# Design review: a minibinder for the YqbF C-terminal domain-containing protein

The target is the YqbF C-terminal domain-containing protein from Bacillaceae.

Target sequence: MIKLKLKNALSYNGVVSANEKSPFVEVKSKEAADKAVKTGYFEVVEEQEPKEPKEPEVHTKASLKKLNKEQQEAIISQAGWDPSTAKNEEDRISFILEIQDSNPTETEE

Starting binder sequence: SQYEAVRLGALLHENLRRALNTDDVDVAVERAVDDGNPAYEIYITYDGRVYIIKIVEYPSGVERYYLMRKGRFVRVSRRSLDNPYFILSAQ

The predicted pose of the binder on its target:
């Protein structure tokens, strides 16, 4: 099922039908979705699909420096480690980068 | 009103589908403005052709209905729009 949202009109009736009070429609095929989008009155909305497990966040030294201590410690804790093992900001950043390198894909369990 | 324009669009879609015995009819209703007045444009697509109806609302509460003919909007009665073949004759 592909979900579409009405745009640029108050209502549309045709291969799919929608209006501002009920602007979402679902279609069973990509062909139907493409036809609806071609009208200019529909856009595909992001549907719930299984996303490939991938690193939910890829942090860099620069991005981590913008975070405060509490935020850096939260990243370490969410990865399953004790944030108190880092003595300063540089240790926290290095630890987070090492965690990313040793676990290139974070898979939900 | 916006509500009444949307209802007319849905009615025209059903009437045209039935009269032409086909599901290959598309009707879109868009908000518009005509000389500073609230308006609505209804775009009907059938057989590779586009038919356009415009509704203009005036401060008195009066509504006027127009059908595109030969590149110009021509005033028509609301009741004439109940006849799908009248609409299709605009091409």
């Amino acid at each position: 099922m592909i979900k579409l949202k009405l745009k640029n009109a108050l209502s549309y009736n045709g291969v799919v039908s929608a209006n501002e009070k009920s602007p979402f429609v679902e279609v069973k095929s990509k062909e139907a979705a493409d036809k609806a989008v071609k009208t200019g009155y529909f856009e595909v909305v992001e549907e719930q699909e299984p996303k490939e497990p991938k690193e939910p966040e890829v942090h860099t030294k620069a991005s981590l420096k913008k975070l405060n201590k509490e935020q850096q410690e939260a990243i370490i804790s969410q990865a399953g480690w004790d944030p108190s093992t880092a003595k300063n900001e540089e240790d926290r950043i290095s630890f987070i980068l090492e965690i990313q390198d040793s676990n290139p894909t974070e898979t939900e369990e | 009103s916006q509500y009444e324009a949307v209802r007319l669009g849905a009615l025209l879609h059903e009437n045209l589908r039935r009269a032409l015995n086909t599901d290959d009819v598309d009707v879109a209703v868009e908000r518009a403005v005509d000389d500073g007045n609230p308006a609505y444009e209804i775009y009907i697509t059938y057989d590779g052709r586009v038919y356009i109806i415009k509704i203009v609302e005036y401060p008195s509460g009066v509504e006027r209905y127009y059908l595109m003919r030969k590149g110009r909007f021509v005033r028509v009665s609301r009741r004439s729009l109940d006849n799908p073949y009248f609409i299709l004759s605009a091409q």

All structures and binding outcomes here are computed rather than measured.

## Step 1

Introduce p.Gln2Arg + p.Val6His and what you get is a decline in predicted binding. In the binder's first helix, Arg2 turns a hydrogen bond with target Glu20 into a salt bridge, while His6 keeps valine's partners and hydrogen-bonds to the backbone of target Leu10. These apparent gains do not explain the decline, and the starting binder remains the working design.

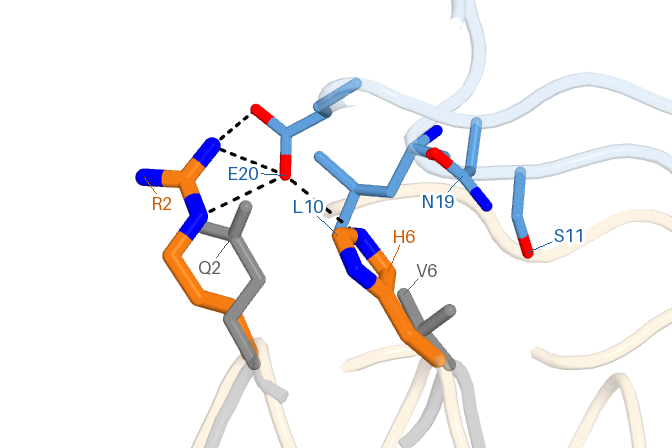
The p.Gln2Arg + p.Val6His replacements, old side chains gray and new ones orange, with target Leu10, Ser11, Asn19 and Glu20 in blue. These views use one predicted model apiece and draw its polar contacts as dashes; the discussion ignores those that don't recur across predictions.

## Step 2

Let's talk about p.Asp26Phe + p.Glu30Phe. The pair is predicted to hurt binding. Binder Asp26, in a loop, and Glu30, in the first strand, hydrogen-bond to target Tyr12 and Tyr41 respectively. The phenylalanines still touch these tyrosines and reach target Gly14 and Asn8, but their extra bulk may not repay the lost bonds.

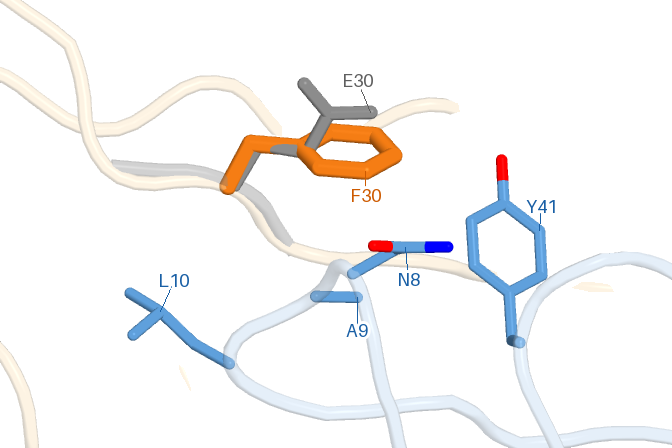
The p.Glu30Phe site with target Asn8, Ala9, Leu10 and Tyr41, the old binder overlaid on the new pose.

## Step 3

With p.Asp26Gln + p.Val27Arg in place, predicted binding falls sharply. The variant cannot be placed reliably on the target, so its contacts are unknown. Binder Val27 pairs its backbone with target Asn13, and losing a strand-favoring valine may unsettle that pairing, though either replacement could be responsible.

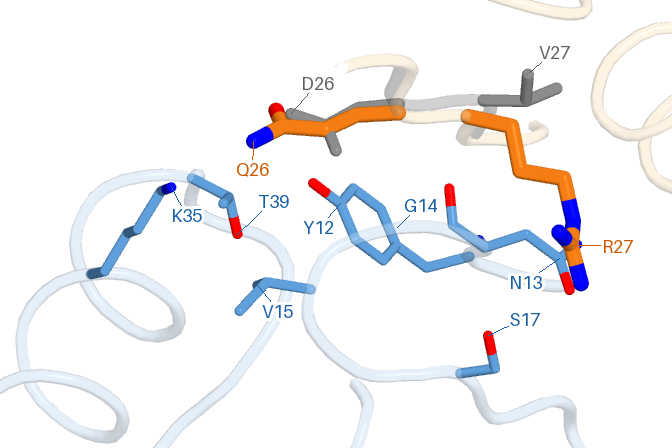
The p.Asp26Gln + p.Val27Arg variant overlaid on the earlier pose, near target Tyr12, Asn13, Gly14 and Val15.

## Step 4

All told, the p.Glu30Lys + p.Ser80Ala variant is expected to bind much like the working design, and is not kept. Binder Lys30 still lies against target Ala9 and Tyr41 without glutamate's hydrogen bond, which suggests the bond is dispensable. Position 80, in the binder's second helix, makes no lasting contact either way.

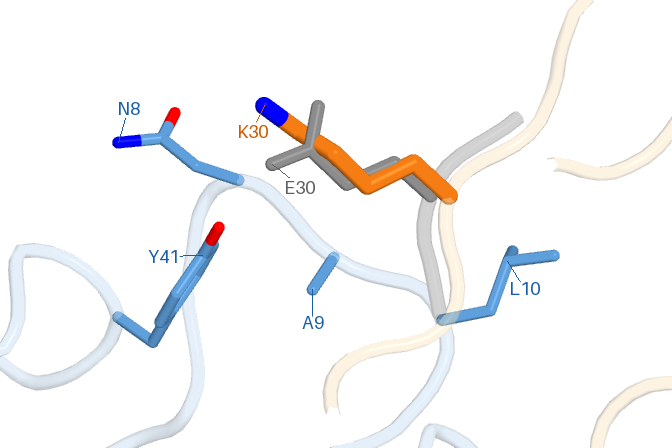
The p.Glu30Lys site with target Asn8, Ala9, Leu10 and Tyr41.

## Step 5

Introduce p.Glu30Arg + p.Tyr40Trp and you get no clear shift in computed binding, so the working design stands. Binder Arg30 hydrogen-bonds to the backbone of target Asn8 instead of to Tyr41. In the binder's second strand, Trp40 only grazes target Leu10, where tyrosine rested, and binder Val6 also loses that leucine. Gains and losses may cancel.

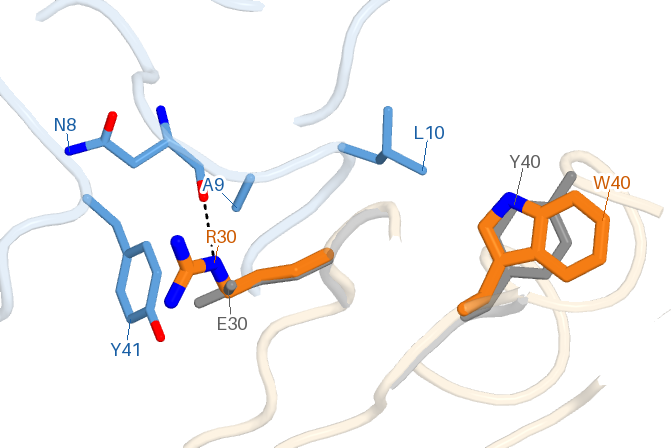
The p.Glu30Arg + p.Tyr40Trp sites with target Asn8, Ala9, Leu10 and Tyr41.

## Step 6

Let's talk about p.Val33Thr + p.Asp82Glu. The pair hardly changes predicted binding and is not retained. Neither binder position, in the first strand and second helix respectively, engages the target steadily before or after.

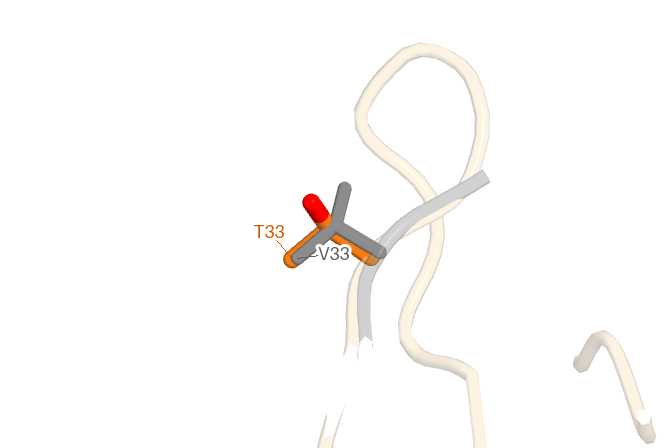
The p.Val33Thr site, with no target residue near enough to draw.

## Step 7

With p.Val27Phe + p.Tyr43Gln in place, modelled binding falls steeply, and no dependable complex emerges. Binder Tyr43, in the second strand, originally only brushes target Tyr41, though it could support the fold. Suspicion again falls on losing binder Val27, but neither variant tests that alone.

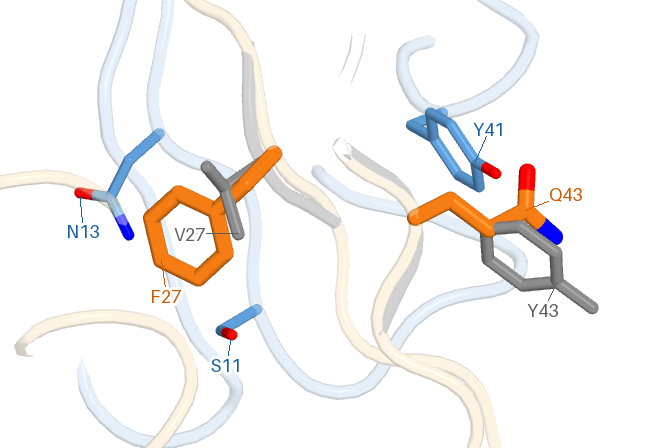
The p.Val27Phe + p.Tyr43Gln sites with target Ser11, Asn13 and Tyr41.

## Step 8

All told, the p.Gln2Asn + p.His13Trp variant is predicted to bind more strongly, and becomes the working design. Binder Asn2 stays against target Leu10 but gives up the hydrogen bond to Glu20. Further along the same helix, Trp13 covers target Asn13 and Gly14, as histidine did. A broader ring plausibly suits the backbone that glycine leaves exposed, although the credit cannot be divided between the replacements.

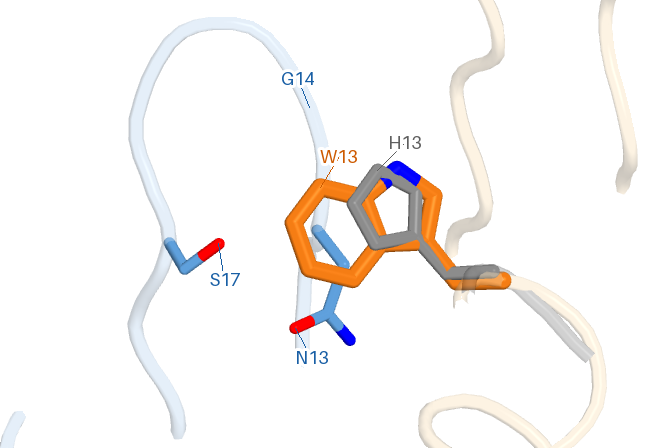
The p.His13Trp site with target Asn13, Gly14 and Ser17.

## Step 9

Introduce p.Asp26Pro + p.Ala28Val and what you get is an improvement in predicted binding. Binder Pro26 rests on target Tyr12 without aspartate's hydrogen bond. Binder Val28 spans target Tyr12 and Tyr41, where alanine reached only Tyr41, and binder Asp24 now meets target Val15. Compact nonpolar side chains probably suit these aromatic rings, and proline may steady the loop. Both replacements join the working design.

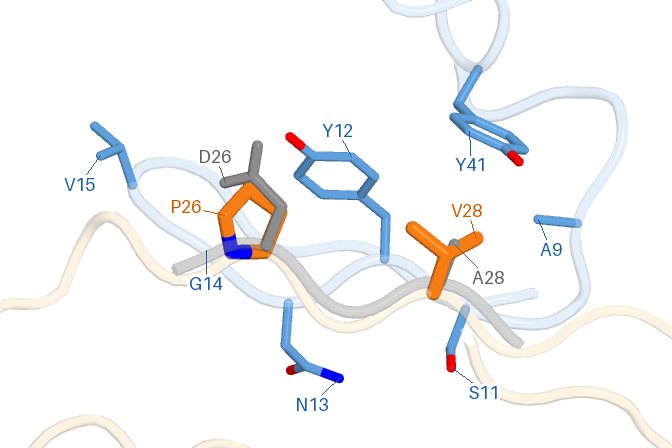
The p.Asp26Pro + p.Ala28Val sites with target residues including Tyr12, Val15 and Tyr41.

## Step 10

Let's talk about p.Leu16Phe + p.Met68Arg. The pair is expected to hurt binding. Neither binder position, in the first helix and fourth strand respectively, holds a target contact before or after. Binder Asp24 loses target Val15, hinting at an indirect effect through the fold.

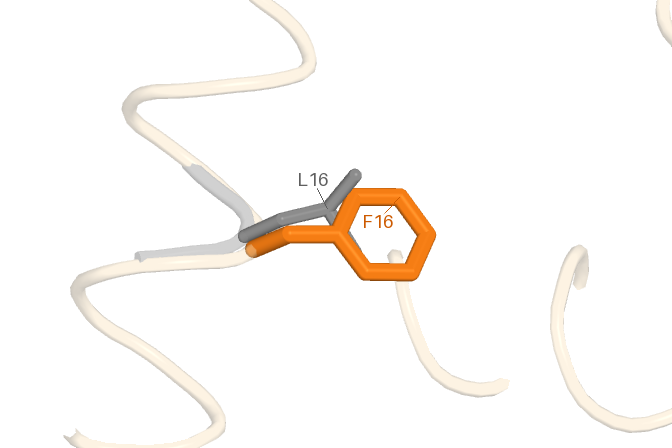
The p.Leu16Phe site, with no target residue within drawing range.

## Step 11

With p.Trp13Leu + p.Arg31Lys in place, computed binding falls a long way. Binder Leu13 touches target Asn13 but no longer covers Gly14, and binder Asp24 leaves target Val15. In the binder's first strand, Lys31 engages target Leu10 more than arginine did. The missing ring is therefore the likelier cause, though it is not isolated.

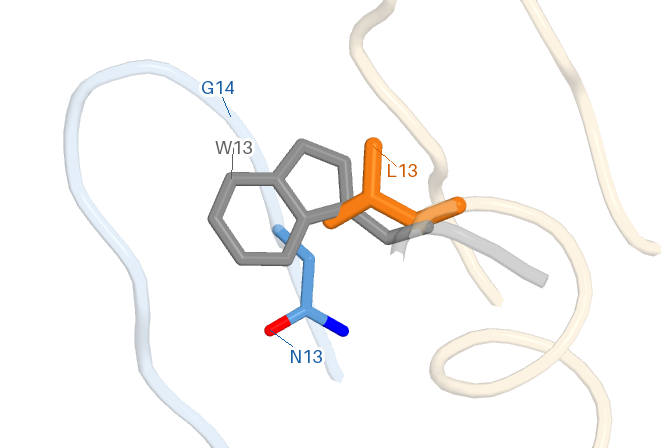
The p.Trp13Leu site with target Asn13 and Gly14.

## Step 12

All told, the p.Val6Tyr + p.Ala10Glu variant is predicted to bind far more weakly. Binder Tyr6 keeps target Leu10, loses Ser11 and hydrogen-bonds to Glu20, which also gains a salt bridge from binder Arg31. Binder Glu10 skims target Asn13, as alanine did, and also Asn19. These larger side chains may keep the first helix from seating well.

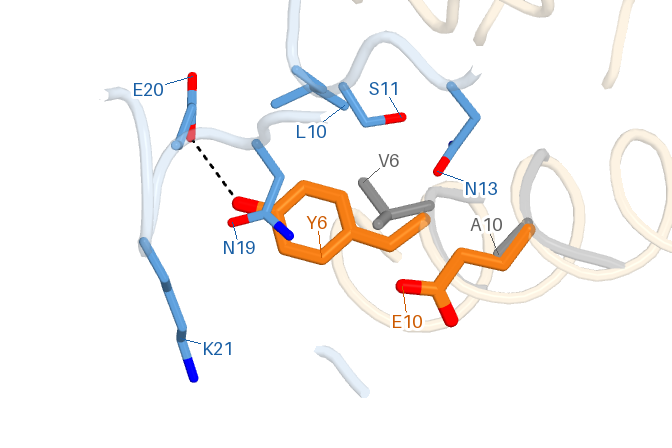
The p.Val6Tyr + p.Ala10Glu sites near target Leu10, Ser11, Asn13, Asn19 and Glu20, the old binder overlaid on the new pose.

## Step 13

Introduce p.Tyr3Gln + p.Pro26Leu and you get a decline in modelled binding. Position 3, in the binder's first helix, only grazes target Lys21 either way. Binder Leu26 still contacts target Tyr12, and binder Trp13 gains a hydrogen bond to the backbone of target Asn13, but binder Asp24 loses target Val15. Proline may offer a loop shape that leucine cannot hold.

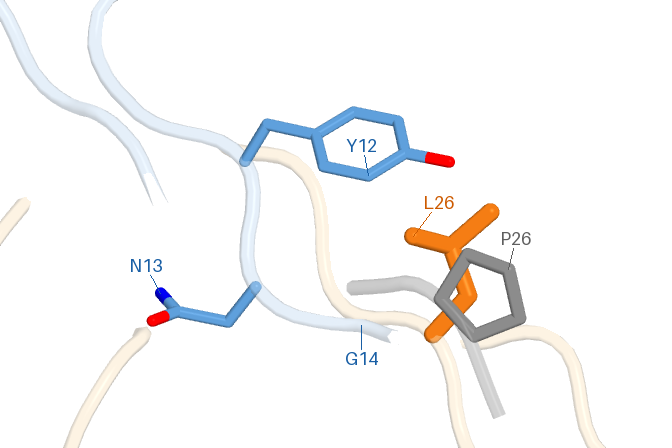
The p.Pro26Leu site with target Tyr12, Asn13 and Gly14.

## Step 14

Let's talk about p.Asn2Met + p.Val29Thr. The pair hurts predicted binding. Binder Met2 contacts target Leu10 as asparagine did. Binder Thr29 preserves the backbone pairing with target Leu10 and Ser11 and adds a hydrogen bond to Ser11. Burying its hydroxyl may cost more than that bond returns, but the contacts alone do not explain the loss.

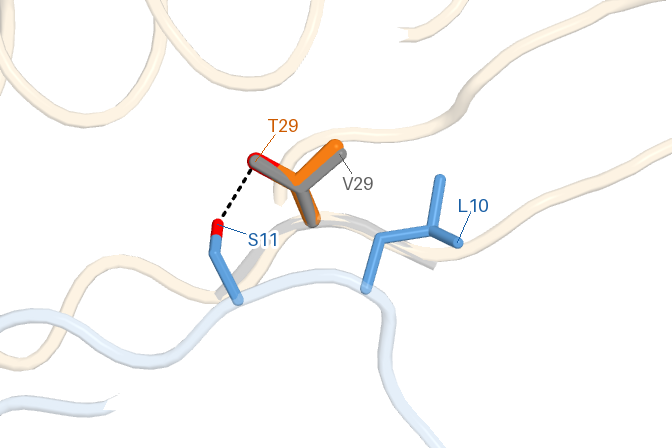
The p.Val29Thr site with target Leu10 and Ser11.

## Step 15

With p.Asn2Arg + p.Asp23Glu in place, predicted binding stays about level, and the working design is unchanged. Binder Arg2 again forms a salt bridge with target Glu20 without evident benefit, perhaps because water competes for the charges. Binder loop position 23 stays at the fringe of target Gly14 and Val15.

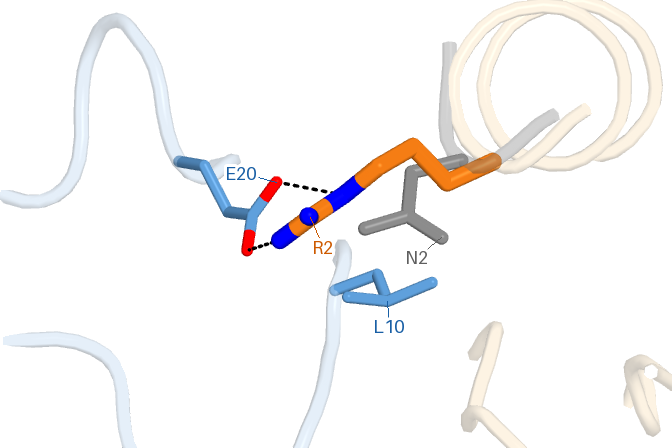
The p.Asn2Arg site with target Leu10 and Glu20.

## Step 16

All told, the p.Trp13Tyr + p.Asp23Glu variant is expected to bind about equally well, and is not adopted. Binder Tyr13 keeps target Asn13 and Gly14 covered and hydrogen-bonds to the Gly14 backbone, while binder Glu23 remains marginal. Another large aromatic apparently serves here. Binder Asp24 loses target Val15 again, so that loss alone probably does not explain earlier declines.

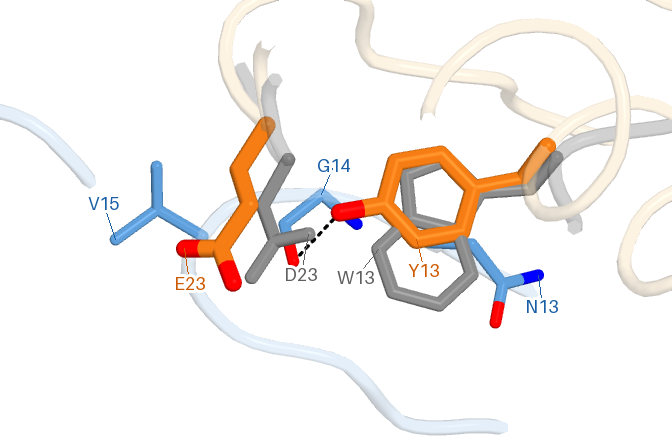
The p.Trp13Tyr + p.Asp23Glu sites with target Asn13, Gly14 and Val15.

## The final design

The best design comes from step 9 and carries p.Gln2Asn + p.His13Trp + p.Asp26Pro + p.Ala28Val. It is predicted to bind far better than the starting binder, with a confidently modelled interface.

Final sequence: SNYEAVRLGALLWENLRRALNTDDVPVVVERAVDDGNPAYEIYITYDGRVYIIKIVEYPSGVERYYLMRKGRFVRVSRRSLDNPYFILSAQ

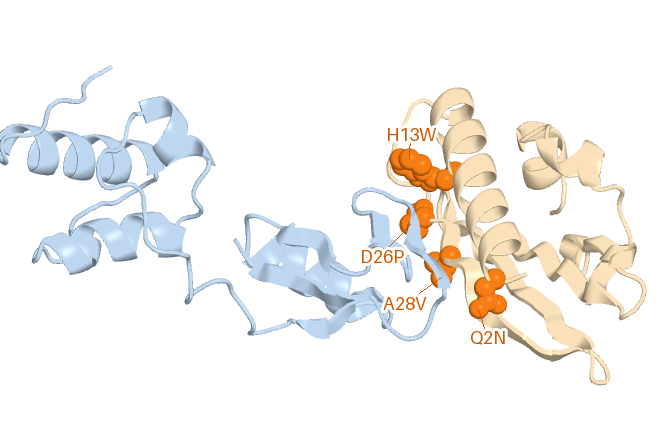
The whole final complex, target pale blue and binder pale orange, with side chains that differ from the start as orange spheres.

## What this target wants

The predictions favor a binder strand that pairs with the target's backbone, Val27 with target Asn13 and Val29 with target Leu10 and Ser11. Beside it, they favor compact nonpolar residues, Pro26 and Val28, against target Tyr12, with Val28 also reaching Tyr41. In the binder's helix, they prefer tryptophan or tyrosine at position 13, over target Asn13 and Gly14, and a small Val6, which joins binder Asn2 and Tyr40 around target Leu10. Binder position 30 appears to accept long side chains of either charge.

Since replacements come in pairs, the cautions are inferences. The predictions argue against replacing binder Val27, enlarging positions 6 and 10, making position 29 polar, or removing the ring at 13. Added hydrogen bonds and salt bridges, particularly to target Glu20, bring no computed gain in these variants, so the predictions favor strand pairing and close nonpolar fit first.